Side-chain substitutions in a minibinder against an iron-sulfur cluster biosynthesis protein

The target was an iron-sulfur cluster biosynthesis family protein from Bacillus alveayuensis, or possibly one domain of it. The site comprised a helical face, the loop following it, and a neighbouring patch of strands and loops. All structures and binding effects described here were predicted by computation, not measured in the laboratory.

Target sequence: MKITFTNKAIAKLLETVNNEQDCYVKLKYDTEGCGCTVSGIASLWIVKDIDDEDLRIKTNFLPVYVEKSEWIFFDEDMKIDFHESAHTYMLISPQQVLNPRMSCVVK

Starting sequence of the 73-residue binder: GKKVEVFTLPVKEELSREEAREIGEEFLEYLAERYGLDIKNASIMVMRTAPDQWAIAYKIEGEMFALIVELEN

Structure prediction before any mutation:
């Protein structure tokens, strides 16, 4: 799995992470409210703790953590962009747009 | 303000937050000289972003920079 941030996404993420505590970036596949795992929504989480079993994905910026049970819902090569006008991220791959309006939640 | 320059500094030993901050302050001086910036009102934020990595965010005269300090193994 490979994840690349655009410069706009890097800038926005740095604005979002504004404390001197542990700030880990997770890519989540959220299936809340659905018993079917194929009906989820990708989102970014800024968290203070990660699980030792989380997959650590090297990027051109900060590492991204993905839970082992969720990695199958993502593509092998992905890009995270940020649309300033819409104030949302975008998660895309060569095959598809995984989320055209991806939120980032600070937990 | 959508432009960020990211630098990477590999290190051979794990760093404390205080050691990462010292490196961050030295690097701030480098940025000021390289880009001709006034650091009087600069901000530095030191964040642990992986067990073996620190990210240091800078805002200097409206410009943003990041220094990724990571353990090389």
């Amino acid at each position: 799995m490979k994840i690349t941030f655009t410069n706009k996404a890097i800038a926005k993420l740095l604005e979002t992470v504004n404390n001197e505590q542990d700030c880990y970036v997770k890519l989540k596949y959220d299936t809340e409210g659905c018993g079917c795992t194929v009906s989820g929504i990708a989102s970014l989480w800024i968290v203070k703790d990660i699980d030792d079993e989380d997959l650590r994905i090297k990027t051109n910026f900060l590492p991204v953590y993905v839970e082992k049970s969720e990695w199958i819902f993502f593509d092998e090569d992905m890009k995270i962009d940020f649309h300033e006008s819409a104030h949302t991220y975008m998660l895309i791959s060569p095959q598809q747009v995984l989320n055209p309006r991806m939120s980032c939640v600070v937990k | 303000g959508k432009k960020v320059e990211v630098f990477t500094l590999p290190v051979k030993e794990e760093l404390s937050r205080e050691e990462a901050r010292e490196i961050g302050e030295e690097f701030l001086e480098y940025l000021a000289e390289r880009y001709g910036l006034d650091i009087k009102n600069a901000s530095i934020m030191v964040m642990r972003t992986a067990p073996d990595q620190w990210a240091i965010a800078y805002k200097i005269e409206g410009e943003m920079f990041a220094l990724i300090v990571e353990l090389e193994n």

At the outset, binder Val4, Val6, Met64 and Ile68 covered a nonpolar patch formed by target Ile10, Ala11, Leu14 and Phe61. Binder Arg48 paired its backbone with target Cys23, and binder Arg17, Arg21 and Asp52 formed salt bridges with target Asp22, Glu20 and Arg56, respectively. Each trial altered the baseline, the best design up to that point, and all substitutions were in the binder.

Relative to the starting design, the first trial, Lys3→Gln, Arg17→Ala and Val46→Ile, weakened the predicted interaction. Gln3 remained peripheral, and Ile46 gained a backbone hydrogen bond with target Glu20. Alanine at helix position 17, however, gave up arginine's salt bridge to target Asp22 and hydrogen bond to the Glu20 backbone, a plausible cost.

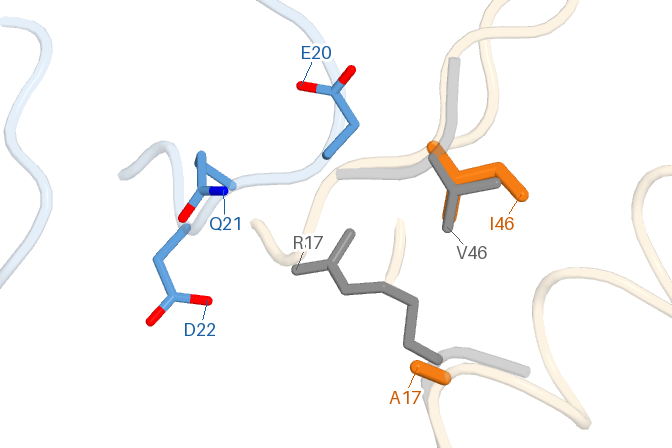
Val46→Ile and Arg17→Ala near target Glu20, Gln21 and Asp22, with old side chains gray, new ones orange and target residues blue. Only one of the repeated predictions is pictured each time, with dashes for its possible hydrogen bonds; a bond that most other predictions lack is treated as absent in the text.

In the Val4→Ile, Arg21→Leu and Pro51→Arg variant, the modelled interaction was greatly weakened. No reliable complex emerged, so blame could not be divided among enlarging Val4 against the target helix, removing the salt bridge to target Glu20, and replacing a rigid loop proline that touched target Ile50.

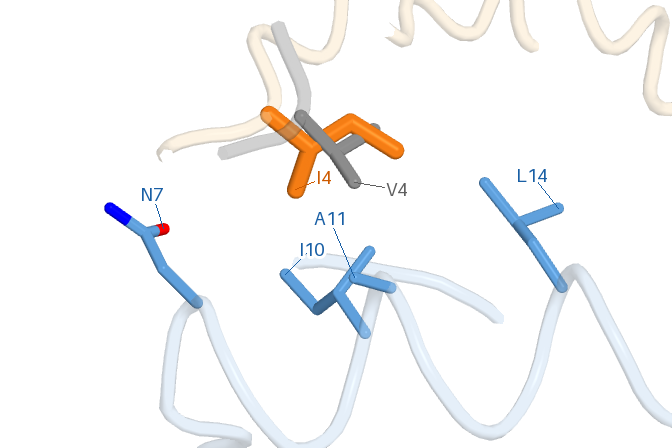
Val4→Ile beside target Asn7, Ile10, Ala11 and Leu14.

With Gly1→Asn, Arg21→Tyr and Ile44→Tyr, the binder was expected to bind less tightly. The terminal asparagine only grazed target Glu84, and neither tyrosine found a steady partner. Losing the charge pair between binder Arg21 and target Glu20 may therefore have gone uncompensated.

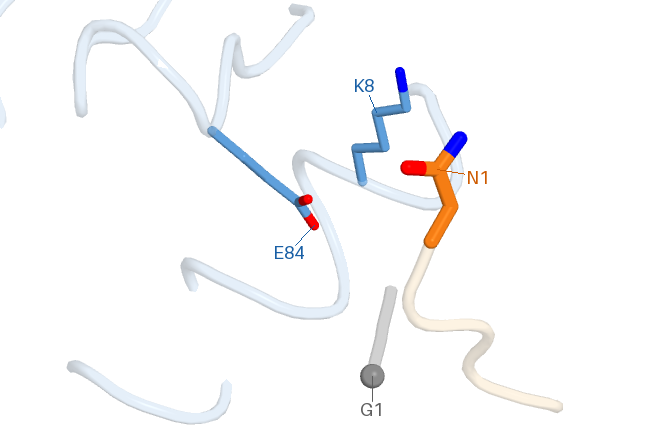
Gly1→Asn near target Lys8 and Glu84, with the old binder laid onto the new pose.

Lys3→His and Ala66→Val seemed to leave predicted affinity about where it was. His3 made no lasting contact, while Val66, on the fourth strand, reached target Leu14 and Phe61 more fully than alanine had. Binder Val4 meanwhile lost its hold on target Ala11 and Leu14 and its hydrogen bond to Asn7, perhaps cancelling the gain. The starting design remained the baseline.

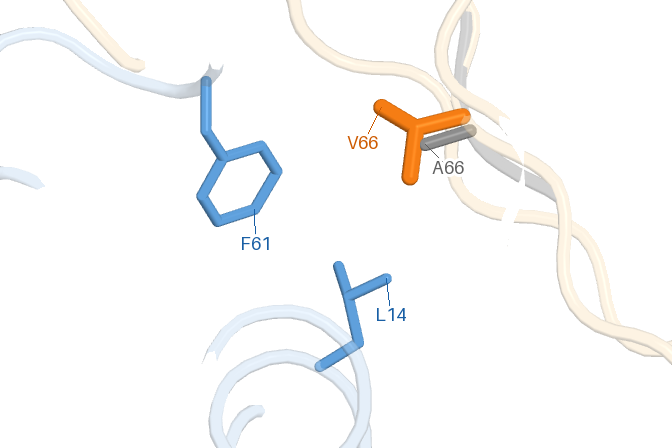
Ala66→Val against target Leu14 and Phe61.

The Ala50→Trp and Ala66→Ile changes hurt predicted binding badly, and the binder could not be placed with confidence. Ala50, on the second strand, had lain just beside target Tyr24, Arg56, Pro63 and Tyr65. Either alanine may have occupied a space too shallow for its replacement.

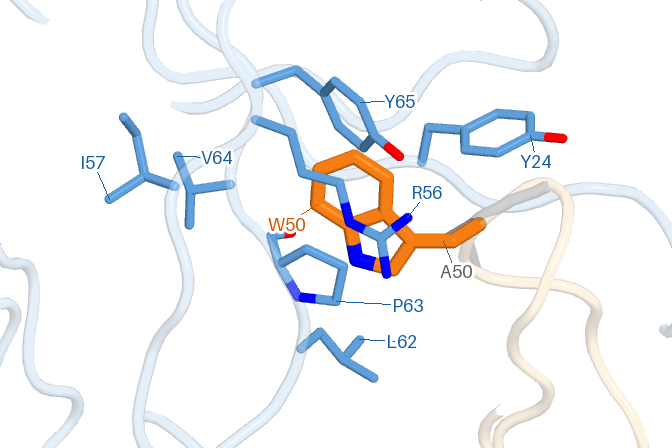
Ala50→Trp laid onto the earlier pose, near target Tyr24, Arg56, Pro63 and Tyr65.

Relative to the baseline, Met47→Leu and Met64→Tyr made the computed interaction stronger. Leu47, on the second strand, kept the contact with target Val17 and added Cys23. Tyr64, on the fourth, still covered target Leu14 but also lay against Glu15 and hydrogen-bonded to it. A ring bearing a hydroxyl plausibly suited this boundary between nonpolar and acidic surface. Both substitutions entered the baseline.

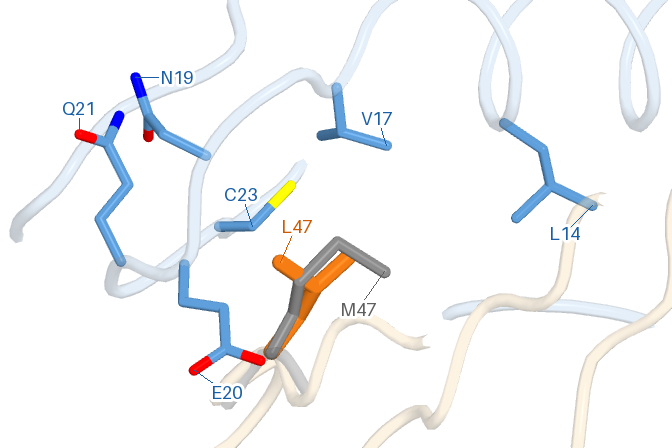
Met47→Leu among target Leu14, Val17, Gln21 and Cys23.

In the Arg21→Lys, Val46→Ile and Ala66→Leu variant, the predicted interaction was much weaker. Lys21 did not maintain the salt bridge to target Glu20 despite its charge, and Ile46 lost the backbone hydrogen bond that valine now made there. Leu66 exchanged target Leu14 for Phe61, while binder Val6 left Ile10 and Phe61, suggesting crowding.

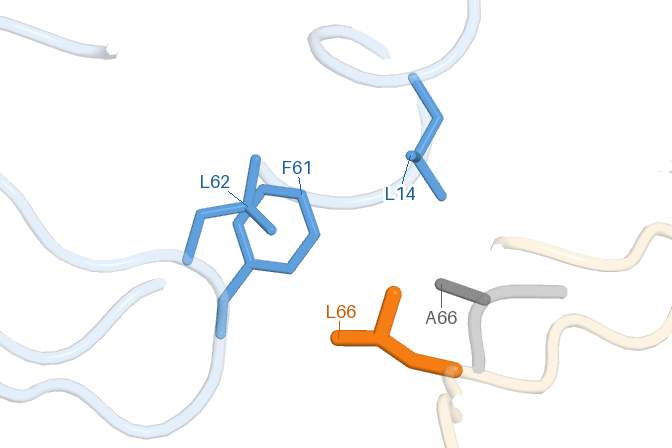
Ala66→Leu beside target Leu14, Phe61 and Leu62.

With Lys2→Leu and Ala55→Leu, the binder was expected to bind about as tightly as before. Near the amino terminus, Leu2 traded a salt bridge with target Glu15 for contact with Ala11. On the third strand, Leu55 reached target Leu14 and Leu62, where alanine had only brushed Leu62. Gains and losses apparently balanced, and neither substitution was adopted from this trial.

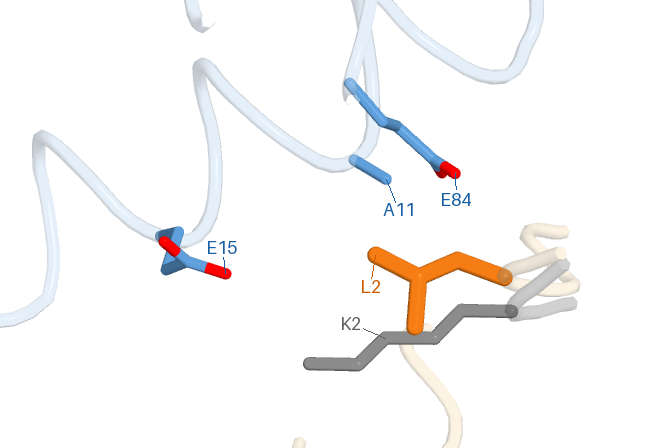
Lys2→Leu near target Ala11, Glu15 and Glu84.

Val4→Ile, Met45→Ile and Val46→Ile left modelled affinity far lower. Ile4 touched target Asn7 in place of Ala11. Met45 had stretched along target Val17 to Glu20, whereas Ile45 met only Asn18, and Ile46 again lacked the bond to Glu20. Binder Val6, Tyr64 and Ala66 also lost contacts, as though the sheet sat less snugly on the helix.

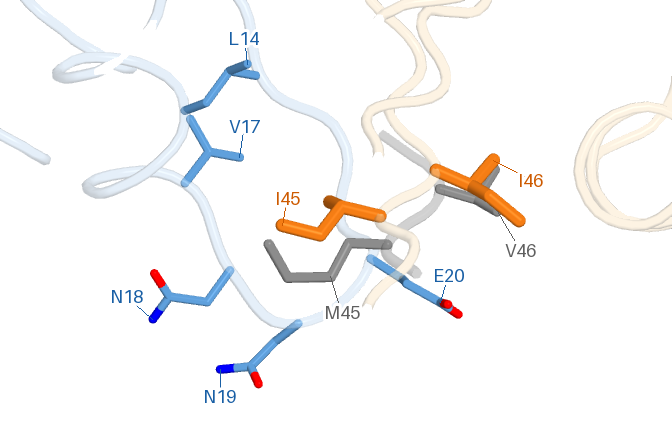
Met45→Ile and Val46→Ile near target Val17, Asn18, Asn19 and Glu20.

The Lys2→Leu, Ala57→Pro and Lys59→Phe changes helped predicted binding. Leu2 this time lay against target Asn7, Lys8 and Ala11. On the third strand, Pro57 settled on target Leu14, and Phe59 covered Leu14, Glu15 and Asn18, where lysine had made no steady contact. Broader burial of the helix appeared to outweigh the lost salt bridges of binder Lys2 and Arg21. All three were carried forward.

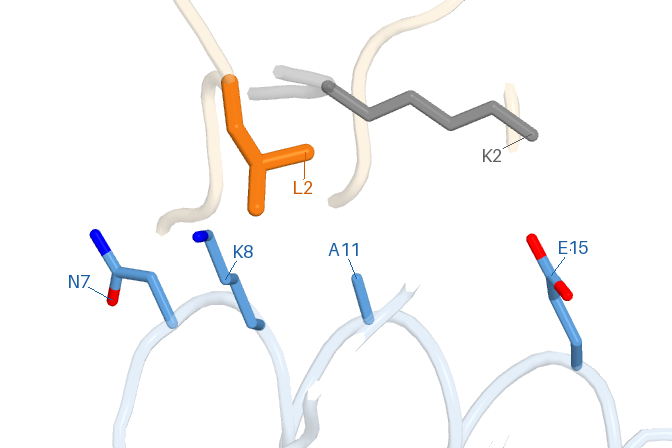
Lys2→Leu alongside target Asn7, Lys8, Ala11 and Glu15.

Against this new baseline, Val6→Met and Phe59→Asn made the computed interaction much weaker. Met6, on the first strand, retained target Phe61 but not Ile10. The small, polar Asn59 kept none of the ring's contacts. Both changes reduced nonpolar coverage of the helix, the likely cause.

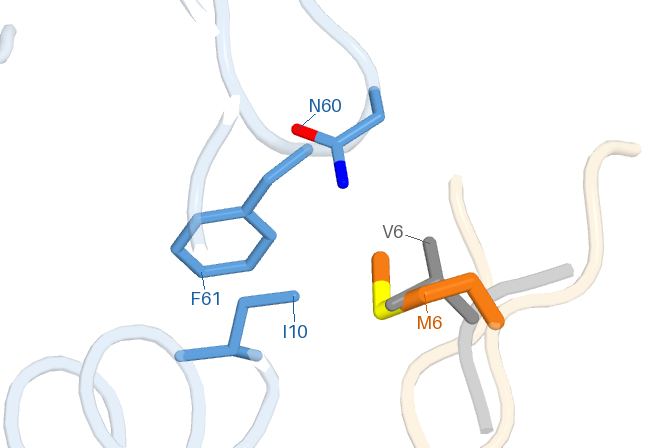
Val6→Met near target Ile10, Asn60 and Phe61.

In the Val4→Tyr and Val46→Leu variant, the predicted interaction was severely weakened, with no dependable binding arrangement. Val4 had fitted against target Asn7 and Ile10, possibly leaving no room for a ring. Val46 had scarcely touched target Gln21, so its contacts explained little.

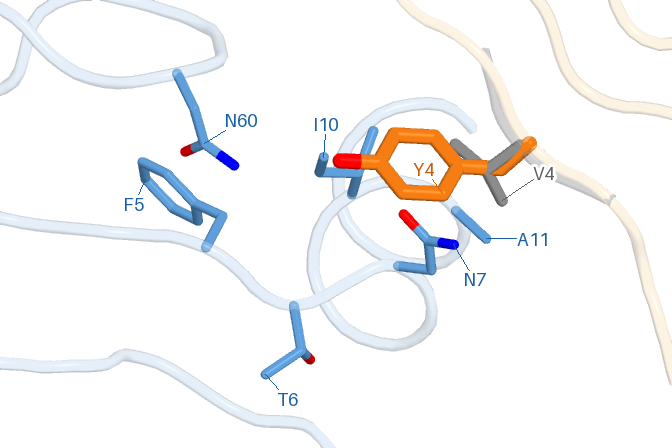
Val4→Tyr laid onto the earlier pose, near target Asn7, Ile10 and Ala11.

With Val4→Ser and Gln53→Trp, the binder was expected to bind far less tightly, and its position was again uncertain. Serine would offer target Ile10 little nonpolar surface, while tryptophan might overfill the place where the third-strand glutamine had rested on target Pro63.

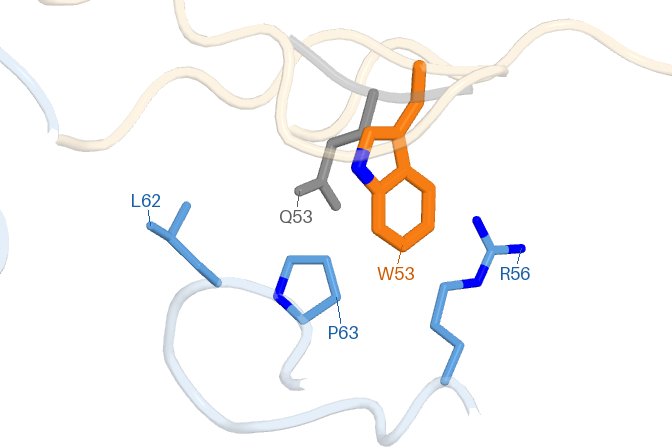
Gln53→Trp near target Arg56, Leu62 and Pro63.

Arg48→Lys and Ala50→Ile appeared to leave predicted affinity much lower, yielding no trustworthy complex. Arg48 had rested on target Asp22 and paired with the Gln21 and Cys23 backbones. Lysine could in principle preserve backbone bonds, so suspicion fell somewhat more on added bulk at position 50, although neither change was tested alone.

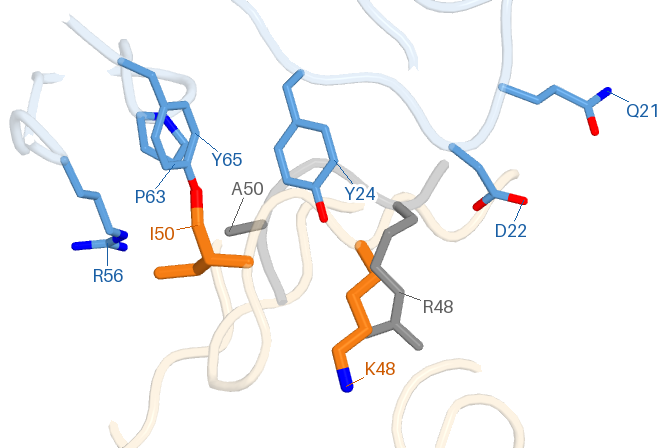
Ala50→Ile and Arg48→Lys near target Gln21, Asp22, Tyr24, Arg56, Pro63 and Tyr65.

The Leu2→Tyr and Pro51→Trp changes were very damaging to modelled binding. Tyr2 hydrogen-bonded to target Glu84 and kept Ala11 but abandoned Asn7 and Lys8. Trp51 merely skimmed target Arg56, whereas proline had touched Ile50. Binder Leu47 and Arg48 also lost contacts, hinting that the second strand had been disturbed.

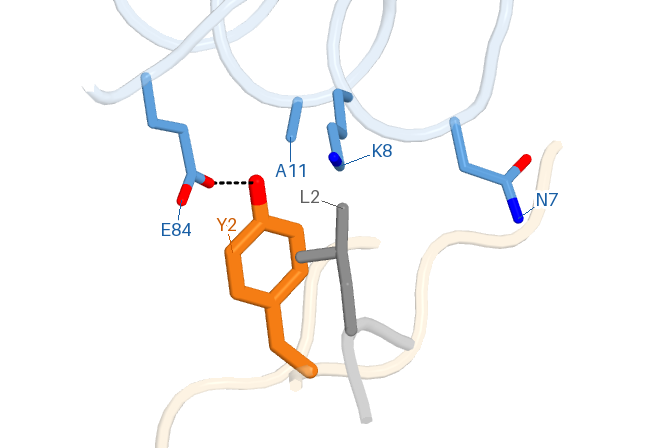
Leu2→Tyr near target Asn7, Lys8, Ala11 and Glu84.

Relative to the baseline, the reversions Leu2→Lys, Leu47→Met and Pro57→Ala weakened the predicted interaction. Met47 kept leucine's partners, and Lys2 regained target Glu15 at the expense of Asn7 and Lys8. Ala57 largely withdrew from target Leu14, and binder Phe59 slipped off Leu14 and Glu15. The restored salt bridge apparently could not repay the lost packing.

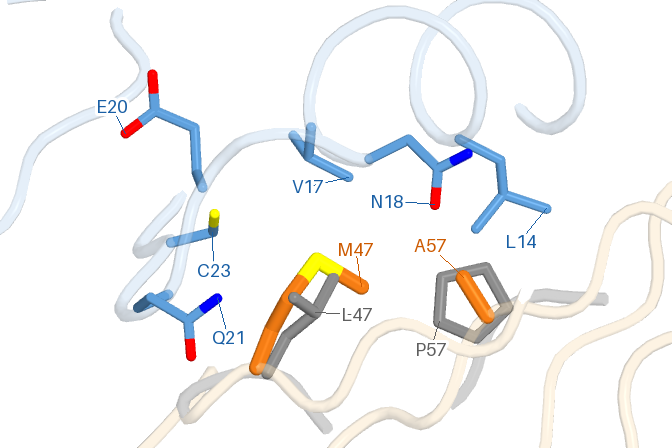
Leu47→Met and Pro57→Ala near target Leu14, Val17, Asn18 and Cys23.

In the Phe59→Lys and Tyr64→Met variant, the computed interaction was greatly weakened. Lys59 formed a salt bridge with target Glu15, but neither new residue covered Leu14, and the tyrosine hydrogen bond disappeared. This suggested that the aromatic pair was worth more than an exposed charge pair.

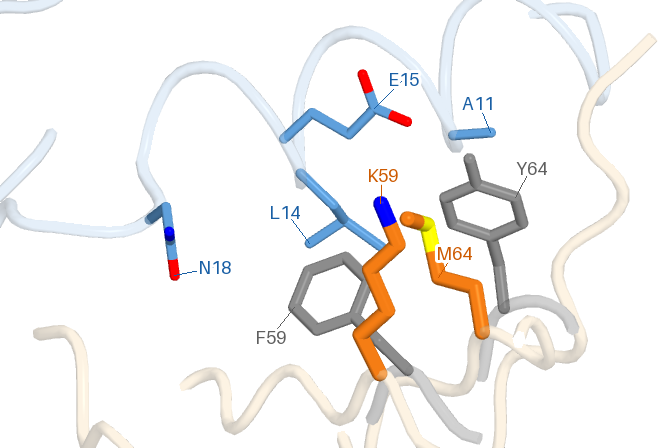
Tyr64→Met and Phe59→Lys facing target Ala11, Leu14, Glu15 and Asn18.

With Met45→Asn and Ala55→Leu, the binder was expected to bind more tightly. In its loop, Asn45 hydrogen-bonded to target Asn18, which methionine had simply leaned on. Leu55 again spanned target Leu14 and Leu62. Since Ala55→Leu had earlier been part of a neutral pair, the gain may have depended on Asn45 or the intervening changes. Both joined the baseline.

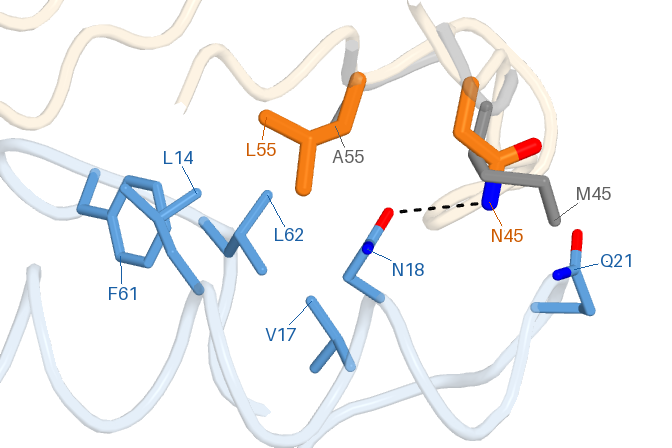
Ala55→Leu and Met45→Asn near target Leu14, Val17, Asn18 and Leu62.

Thr49→Tyr and Leu55→Trp left predicted affinity far lower. Tyr49, on the second strand, added target Cys23 to the existing contact with Leu62, but Trp55 lost Leu14. Binder Leu47 and Ile68 also parted from target Val17 and Phe61, respectively, so the large rings may have wedged the surfaces apart.

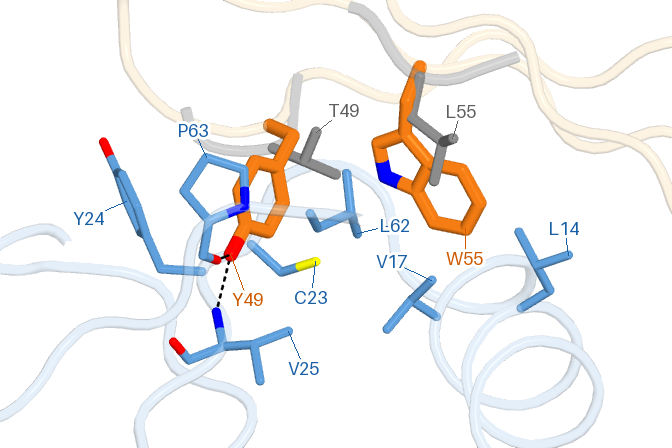
Thr49→Tyr and Leu55→Trp near target Leu14, Val17, Cys23 and Leu62.

The best design overall thus carried Lys2→Leu, Met45→Asn, Met47→Leu, Ala55→Leu, Ala57→Pro, Lys59→Phe and Met64→Tyr. It was predicted to bind far better than the starting design, with a confidently modelled interface.

Final sequence: GLKVEVFTLPVKEELSREEAREIGEEFLEYLAERYGLDIKNASINVLRTAPDQWLIPYFIEGEYFALIVELEN

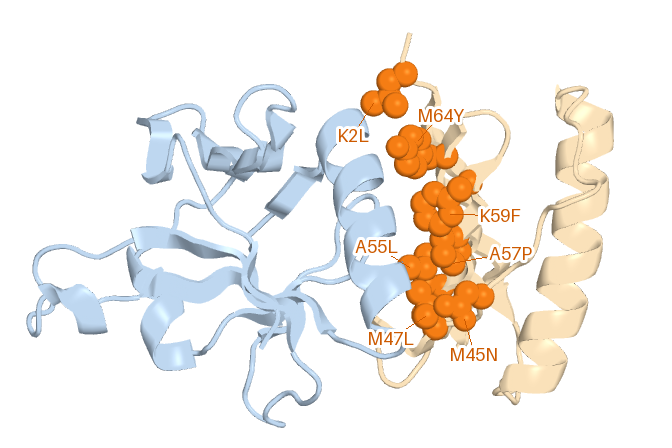
The final complex, with the target pale blue, the binder pale orange and the side chains that differ from the start as orange spheres.

Although no substitution was tested alone, the predictions favored close nonpolar coverage of the target helix, centred on Leu14. This came from aromatic residues at binder positions 59 and 64, the latter donating a hydrogen bond to target Glu15, supported by leucines at 2, 47 and 55 and proline at 57. Valines at 4 and 6 and isoleucine at 68 suited target Ile10 and Phe61. At the polar margin, the predictions favored binder Asn45 opposite target Asn18, backbone pairing between binder Arg48 and target Cys23, and retention of the salt bridges from binder Arg17 and Asp52. They disfavored variants that enlarged binder positions 4, 46 or 50, exceeded valine at 66, placed large rings at 49, 51, 53 or 55, or exchanged packing on the helix for a salt bridge to target Glu15.